# A nanobody around a loop methionine of a Flavobacterium lipocalin-like protein

A methionine in a loop of the target, a lipocalin-like domain-containing protein from Flavobacterium, lies at the centre of this site. Its flexible, largely nonpolar side chain meets several residues of a 116-residue nanobody. All structures and binding effects here are computed and would need confirming by experiment.

Target sequence: MKKLYLLLLPLLILSCTGVSEGDIKKINGYWEIETAVMPDGSEKEYKVNPTIDYFELKGRQGFRKKVMPQMDGTYLTGDNYEKISISTAEGKTYLNYTTDYAKWKEEIVELNDEELVLKNTYGMEYHYKKPVPFSVKK

Starting nanobody: QLQLVESGGGLVQAGGSLRLSCTASGSTYQMGWFRQGPGKEREFVAYIRVDSGSTYYADSVKGRFTISRDNAKNTLYLQMNSLKSEDTAVYYCAAIPSPYTRYYVWGKGTRVTVSS

Modelled complex:
Amino acid sequence: MKKLYLLLLPLLILSCTGVSEGDIKKINGYWEIETAVMPDGSEKEYKVNPTIDYFELKGRQGFRKKVMPQMDGTYLTGDNYEKISISTAEGKTYLNYTTDYAKWKEEIVELNDEELVLKNTYGMEYHYKKPVPFSVKK
Amino acid sequence: QLQLVESGGGLVQAGGSLRLSCTASGSTYQMGWFRQGPGKEREFVAYIRVDSGSTYYADSVKGRFTISRDNAKNTLYLQMNSLKSEDTAVYYCAAIPSPYTRYYVWGKGTRVTVSS
């Protein structure tokens, strides 16, 4: 009996991992860390945080700050920030950070109206969502 | 469970003054006052950060209202001066219990009526 070996071609997963020029501006505003995914696939889930991230990007340059939600619906911030810039290399989009003390980068893996995913050079993925809003209603 | 008890509301003539009080039954991170006028949505008035003592005001009350807190009595105050008819509302004490919460704890409210 001859066994017919069906050669299963691997399904090519077309991944749209690049972030278009028009989509980069969606990073602007407030993002709250939800989950960290380790290189081995394990996850850490974050609870409601005392601070959130604020991104302000004008063209390809800007900053990121930590901000604190306040009772009046505003965000309290200090003068400390990380300078950011956008670069593209090998079909990937990067967020480059600069402070007085360090430079580093993260790949923008996902960016849309609801999700931001940043991946550092060690393979850690940080998954962000839009912040949970205050409500004056019960 | 954190509870807030307001007092000090009443009837006052325009240009007059009134002082509201709010006593908290437990720890707070921020405390403040909101108000709801007839036919209006509840709006922010003033808040104080418990850790720093820093104060913040809505534009409509700046220079007329002063928020303060007595840490020993765990009591929040709102000194309302130069009252206007537009200040007529139910005033609610509010608290954010900790930095890790995204909700208000509310008092029952105290009514302020400013007459001409």

Numbering is sequential along each chain and follows no antibody scheme. Initially, binder Gln30, Phe34, Tyr47, Ile96 and Tyr104 surround target Met71. Every mutation is in the binder and is made on the best design so far, called the template.

## The approaches to target Gln70 and Pro50

Trial 1 combines p.Gln30Glu and p.Arg49Leu. Binder Gln30 hydrogen-bonds to target Gln70 and the Met71 backbone, while binder Arg49 grazes target Met68, Gln70 and Leu76. The predicted interaction suffers. No reliable binding geometry emerges, but one possible cost is that glutamate cannot donate hydrogen bonds as glutamine does.

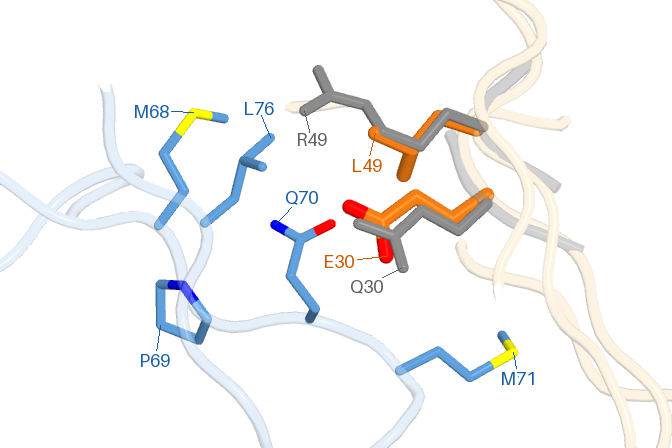
The p.Gln30Glu and p.Arg49Leu variant is laid onto the template's pose, with old side chains gray, new ones orange, and target Gln70, Met71 and Leu76 blue. The close-ups each come from a single predicted structure, whose polar contacts are dashed; the description keeps to bonds found in a majority of the models.

Trial 2 pairs p.Arg49Tyr with p.Pro99Tyr. Both original residues make only glancing contact, the proline with target Asn49 and Pro50. The variant shows much poorer predicted binding and cannot be placed with confidence. Two new aromatic rings may be hard to accommodate.

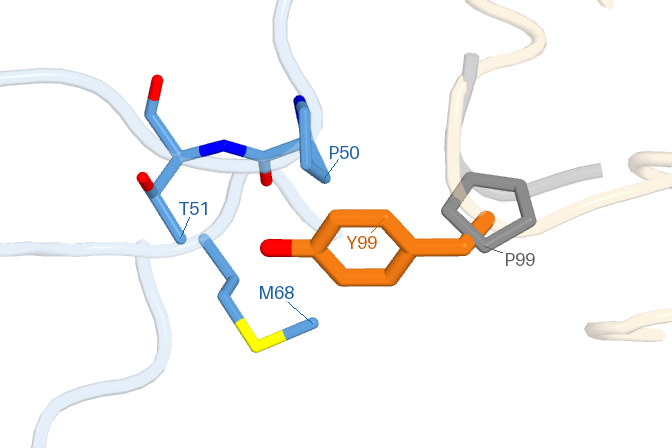
Mutation p.Pro99Tyr is overlaid on the template's pose near target Pro50, Thr51 and Met68.

## The binder loop facing target Glu32 and Pro50

Trial 3 introduces p.Gln30Leu, p.Arg102Gly and p.Tyr103Arg. Besides the hydrogen-bonding glutamine, it replaces an arginine salt-bridged to target Glu32 and a tyrosine that brushes target Phe134. Relative to the template, these mutations weaken the modelled association. The geometry is uncertain, though leucine cannot reproduce the glutamine's bonds and glycine may loosen the loop.

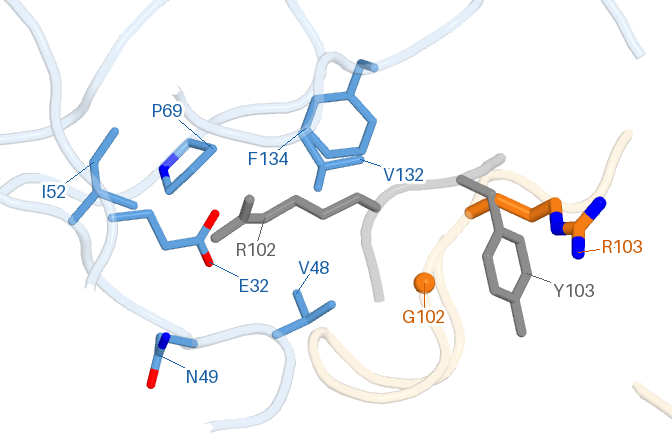
Mutations p.Arg102Gly and p.Tyr103Arg are overlaid near target Glu32, Val48 and Phe134.

Trial 4 makes p.Asp51Ser and p.Arg102Ala. The aspartate has no steady contact, whereas the arginine reaches target Glu32, Val48, Phe134 and the Asn49 backbone. Calculations indicate that the pair favors complex formation, and it becomes the template. The nanobody shifts, letting its Ala102 touch target Ile52 and form backbone hydrogen bonds with target Pro50 and Lys137. A closer main-chain approach may outweigh the lost salt bridge, although the serine could also contribute.

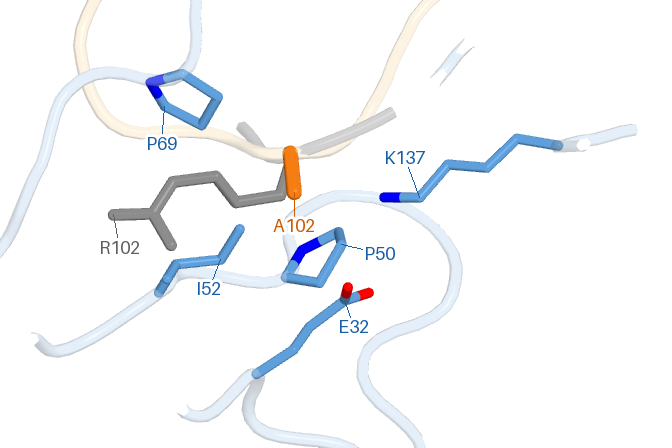
Mutation p.Arg102Ala appears in the new pose among target Glu32, Pro50, Ile52 and Lys137.

Trial 5 evaluates p.Arg49Tyr, p.Ala102Arg and p.Tyr104Leu. In the template, Arg49 bonds to target Gln70, the alanine bonds to target Pro50, and the tyrosine meets target Phe134 and Lys137. This binder is predicted to bind far more weakly. The pose shifts and the salt bridge to target Glu32 returns, but the alanine's backbone bonds disappear, plausibly a poor exchange.

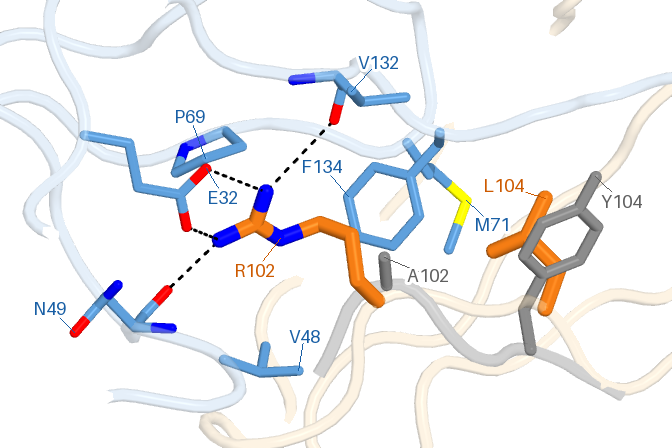
Mutations p.Ala102Arg and p.Tyr104Leu appear with target Glu32, Met71 and Phe134.

Trial 6 combines p.Ile96Val, p.Thr101Ser and p.Tyr104Leu. The isoleucine rests against target Met71 and Phe134, the threonine bonds to the target's Pro50 backbone, and the tyrosine meets target Phe134 and Lys137. The predicted interaction benefits, and all three are carried forward. Binder Leu104 now contacts target Met71 and Phe134, the other new side chains touch lightly, and binder Tyr47 regains a bond to target Gln70. Smaller side chains may let the surfaces settle together.

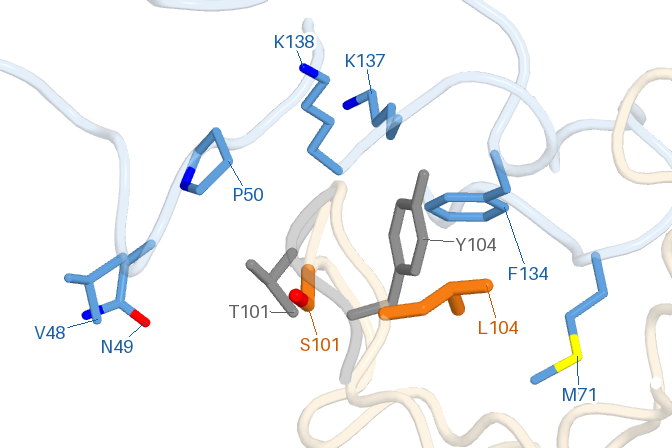
Mutations p.Tyr104Leu and p.Thr101Ser are shown with target Pro50, Met71 and Phe134.

Trial 7 makes p.Arg49Tyr, p.Ala102Arg and p.Tyr103Lys. The original arginine contacts target Gln70 and Leu76, and both loop residues lie against target Pro50. The variant shows much poorer computed binding. In a shifted pose, binder Arg102 reaches target Glu32, binder Lys103 finds no steady partner, and binder Gln30 loses its bonds to the target backbone. Disturbing the loop seems to affect the centre of the site too.

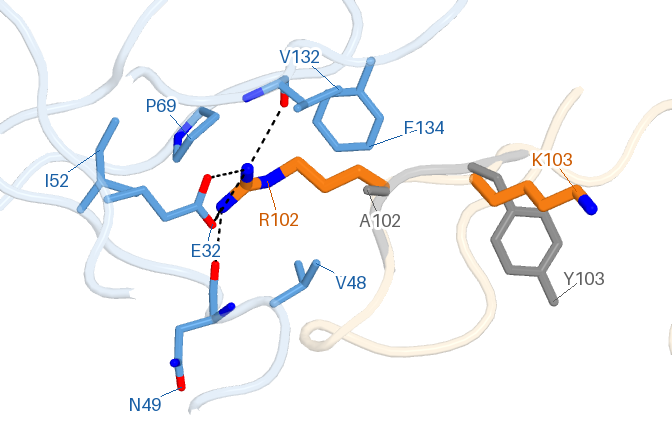
Mutations p.Ala102Arg and p.Tyr103Lys appear with target Glu32, Val48 and Phe134.

Trial 8 changes the same neighbors of target Pro50 through p.Ala102Arg and p.Tyr103Glu. Relative to the template, the pair weakens the predicted association. Again the salt bridge forms, the pose shifts and binder position 103 loses contact. The charge pair apparently does not repay the fit it displaces.

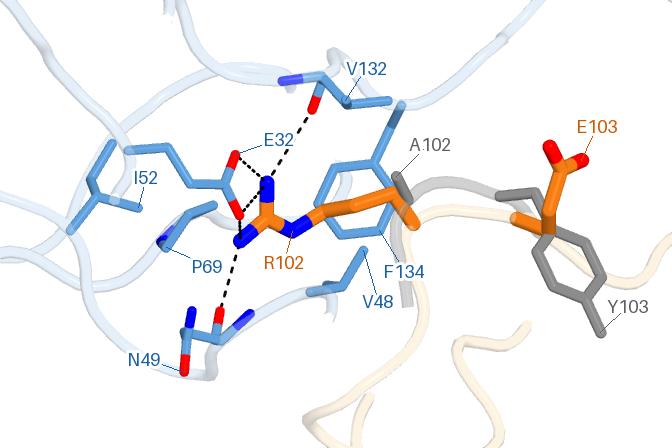
Mutations p.Ala102Arg and p.Tyr103Glu appear with target Glu32, Val132 and Phe134.

## The surface around target Met71

Trial 9 introduces p.Tyr47Phe, p.Ala95Ser and p.Leu104Val. The tyrosine bonds to target Gln70, the alanine skims target Met71, and the leucine touches target Met71 and Phe134. Calculations indicate that the set favors complex formation, making it the template. Binder Phe47 keeps the ring's contacts with target Gln70, Met71 and Asp72, while binder Val104 meets target Phe134 and Lys137. Binder Tyr29 gains a bond to target Gln70, perhaps compensating for the missing hydroxyl.

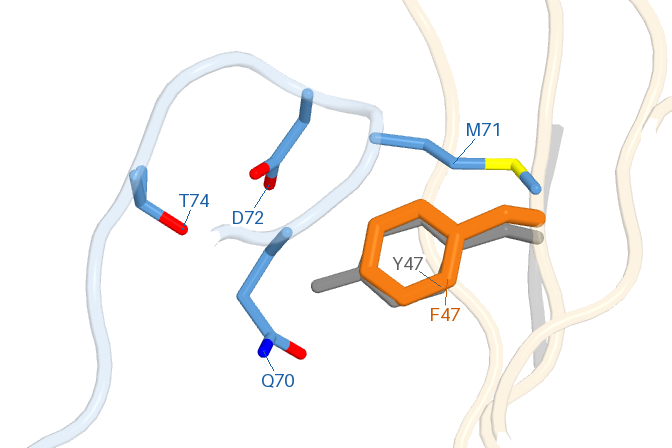
Mutation p.Tyr47Phe is shown beside target Gln70, Met71 and Asp72.

Trial 10 evaluates p.Ala94Tyr and p.Ser95Phe. The alanine sits against target Met71, which the serine just reaches. This binder is expected to bind far more weakly than the template. It has no dependable placement, and large rings probably crowd the methionine or the nanobody's own fold.

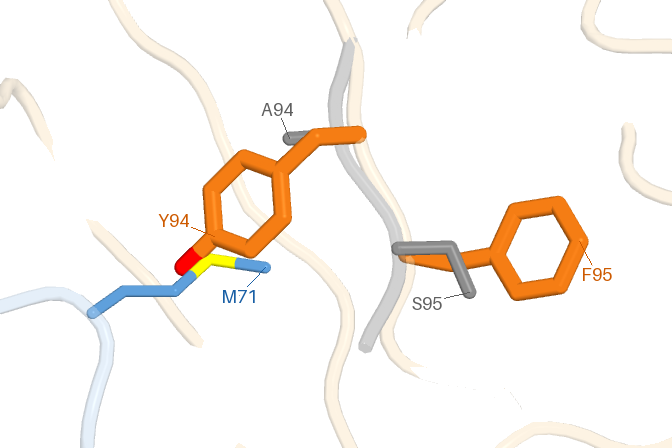
Mutations p.Ala94Tyr and p.Ser95Phe are overlaid near target Met71.

Trial 11 pairs p.Tyr29Leu with p.Gly32Ala. The tyrosine bonds to target Gln70, and the glycine lies at the edge of target Met71. The predicted interaction suffers greatly, leaving the geometry unresolved. Either the lost hydrogen bond or a methyl group added in a tight space could be responsible.

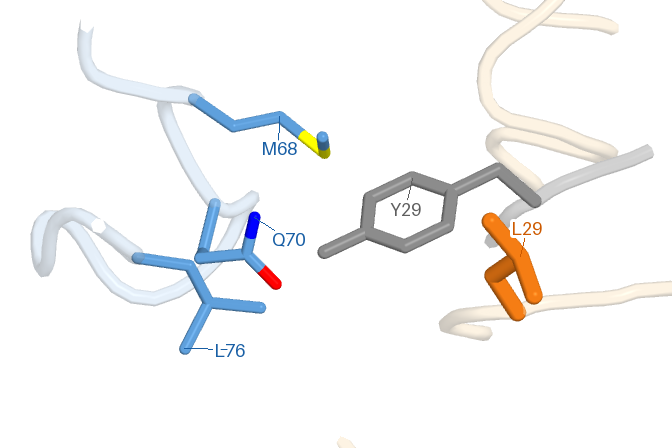
Mutation p.Tyr29Leu is shown with target Met68, Gln70 and Leu76.

## The flank along target Val48 and Met68

Trial 12 makes p.Phe47Pro and p.Tyr100Arg. The phenylalanine covers target Gln70 through Asp72, and the tyrosine lies along target Lys66, Val67 and Met68. The variant shows much poorer predicted binding, without a trustworthy pose. Losing both aromatic surfaces is a likely cause, and proline may also distort the framework.

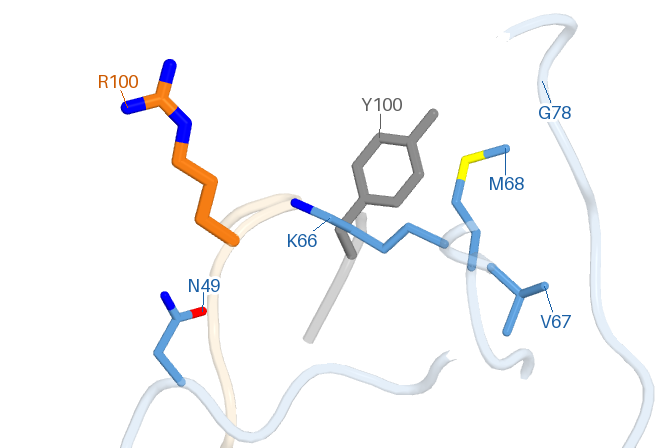
Mutation p.Tyr100Arg is overlaid near target Lys66, Val67 and Met68.

Trial 13 combines p.Tyr29Val, p.Tyr100His and p.Tyr103Asp. On the target, these tyrosines meet Gln70, the Lys66 to Met68 stretch, and Val48 with Pro50, respectively. Relative to the template, the mutations greatly weaken the modelled association. Valine and aspartate make no steady contact, histidine makes little, and binder Ala102 loses its bond to target Pro50. The loop's tyrosines may help position its backbone.

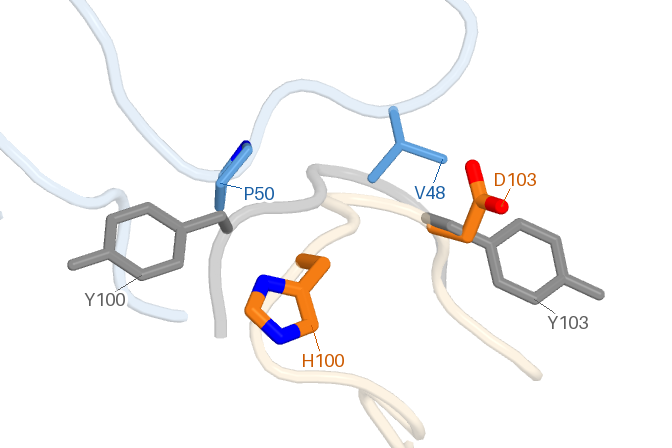
Mutations p.Tyr100His and p.Tyr103Asp appear with target Val48 and Pro50.

Trial 14 introduces p.Ser101Ile and p.Tyr103Thr. The serine lightly touches a patch including target Val48 and Pro50, where the tyrosine rests. Calculations indicate that the pair strongly disfavors complex formation. Binder Thr103 has no steady contact and Ile101 only grazes the target, suggesting that neither replaces the ring's reach.

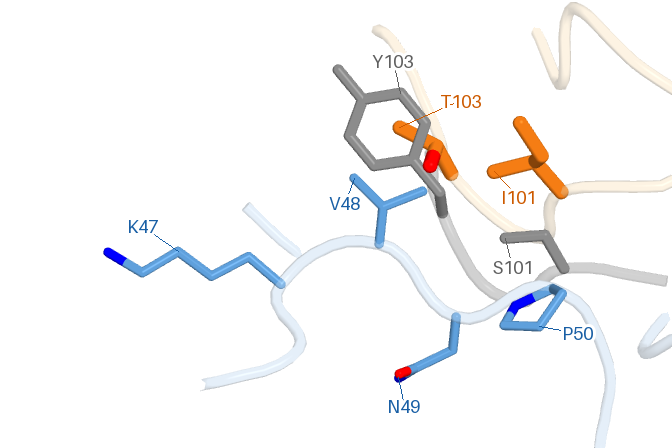
Mutations p.Ser101Ile and p.Tyr103Thr are shown beside target Lys47 through Pro50.

## The partners of target Gln70 and the adjoining surface

Trial 15 evaluates p.Gly32Ala, p.Arg49Lys and p.Ser101Arg. The glycine borders target Met71, the arginine bonds to target Gln70, and the serine skims the target's Pro50 loop. This binder is predicted to bind far more weakly than the template. With no reliable model of the complex, crowding at the two small residues remains a conjecture.

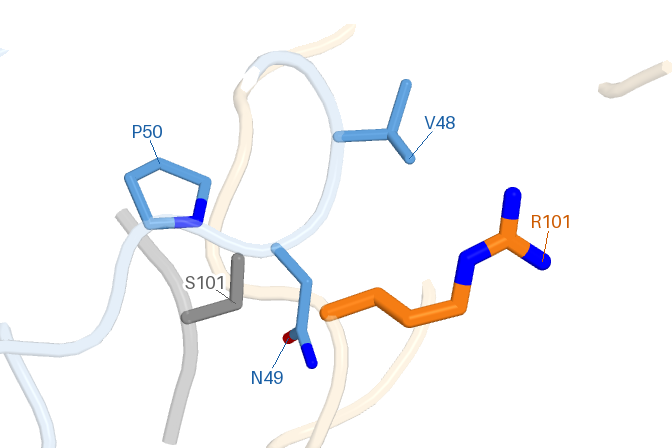
Mutation p.Ser101Arg is overlaid near target Val48, Asn49 and Pro50.

Trial 16 combines p.Phe47Tyr, p.Arg49Ile and p.Val104Leu. The phenylalanine and arginine both meet target Gln70, and the valine touches target Phe134 and Lys137. The predicted interaction is essentially unaffected, and the template stays. Binder Tyr47 bonds to target Gln70 as binder positions 29 and 49 stop doing so, and binder Leu104 meets target Met71 and Phe134. Gains and losses appear to balance.

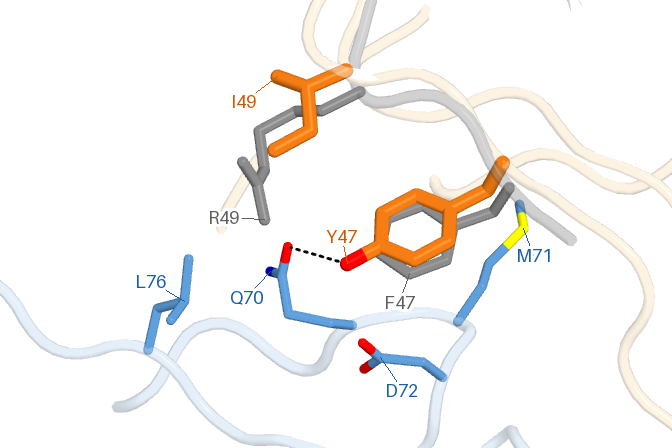
Mutations p.Phe47Tyr and p.Arg49Ile are shown with target Gln70, Met71, Asp72 and Leu76.

Trial 17 makes p.Gly32Ala, p.Ser95Gly and p.Tyr103Ala. The glycine and serine lie just within reach of target Met71, while the tyrosine covers target Val48 and Pro50. The variant shows much poorer computed binding. Its placement is uncertain, but crowding at binder position 32 and loss of the ring are both plausible costs.

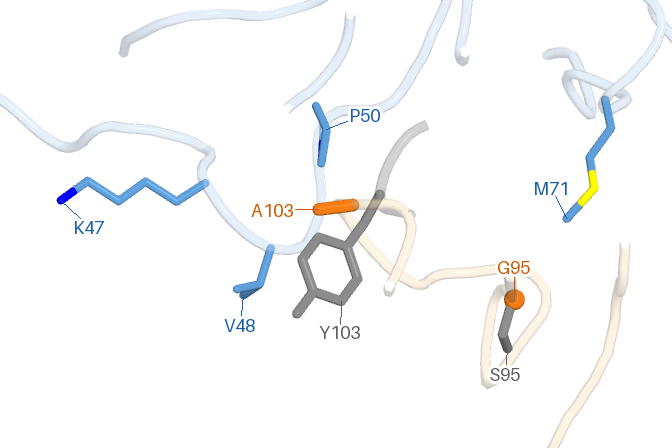
Mutations p.Tyr103Ala and p.Ser95Gly are overlaid near target Val48, Pro50 and Met71.

Trial 18 introduces p.Gly32Val, p.Tyr100Leu and p.Ala102Gln. The glycine borders target Met71, the tyrosine follows target Lys66 through Met68, and the alanine meets target Pro50 and Ile52. Relative to the template, the set greatly weakens the predicted association. No convincing pose is found, possibly because two small residues grow while an aromatic contact disappears.

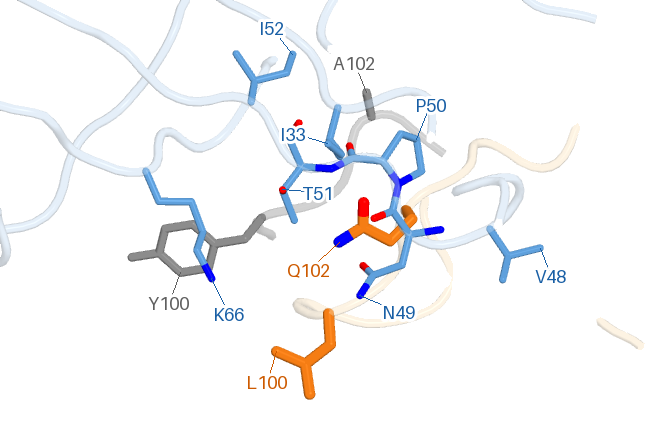
Mutations p.Tyr100Leu and p.Ala102Gln are overlaid near target Pro50, Ile52 and Lys66.

## The interface as a whole

The best design comes from trial 9 and is predicted to bind far better than the starting nanobody. It carries p.Tyr47Phe, p.Asp51Ser, p.Ala95Ser, p.Ile96Val, p.Thr101Ser, p.Arg102Ala and p.Tyr104Val.

Final sequence: QLQLVESGGGLVQAGGSLRLSCTASGSTYQMGWFRQGPGKEREFVAFIRVSSGSTYYADSVKGRFTISRDNAKNTLYLQMNSLKSEDTAVYYCASVPSPYSAYVVWGKGTRVTVSS

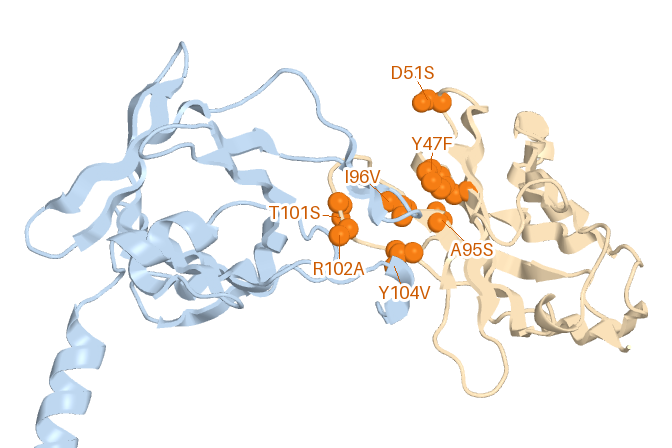
The whole complex shows the target in pale blue, the binder in pale orange, and side chains that differ from the start as orange spheres.

Because every trial combines mutations, preferences at single positions are inferences. The predictions favor a nonpolar enclosure for target Met71, built from binder Phe34, Phe44, an aromatic ring at 47, and compact Ala94 and Val96. Beside it, valine or leucine at binder position 104 suits target Phe134. Binder Gln30 supplies hydrogen bonds to the target's Pro69 and Met71 backbone, while target Gln70 can take its polar partner from binder Tyr29 and Arg49 or from binder Tyr47.

In the binder's long loop, the predictions favor tyrosines at 100 and 103, lying against target Lys66 through Met68 and target Val48 and Pro50, respectively. Between them they favor alanine at 102, with its backbone bonded to target Pro50. They disfavor designs that enlarge binder Gly32, put large rings at binder positions 49 or 94 and 95, replace the contacting tyrosines, or restore binder Arg102, even though it forms a salt bridge with target Glu32.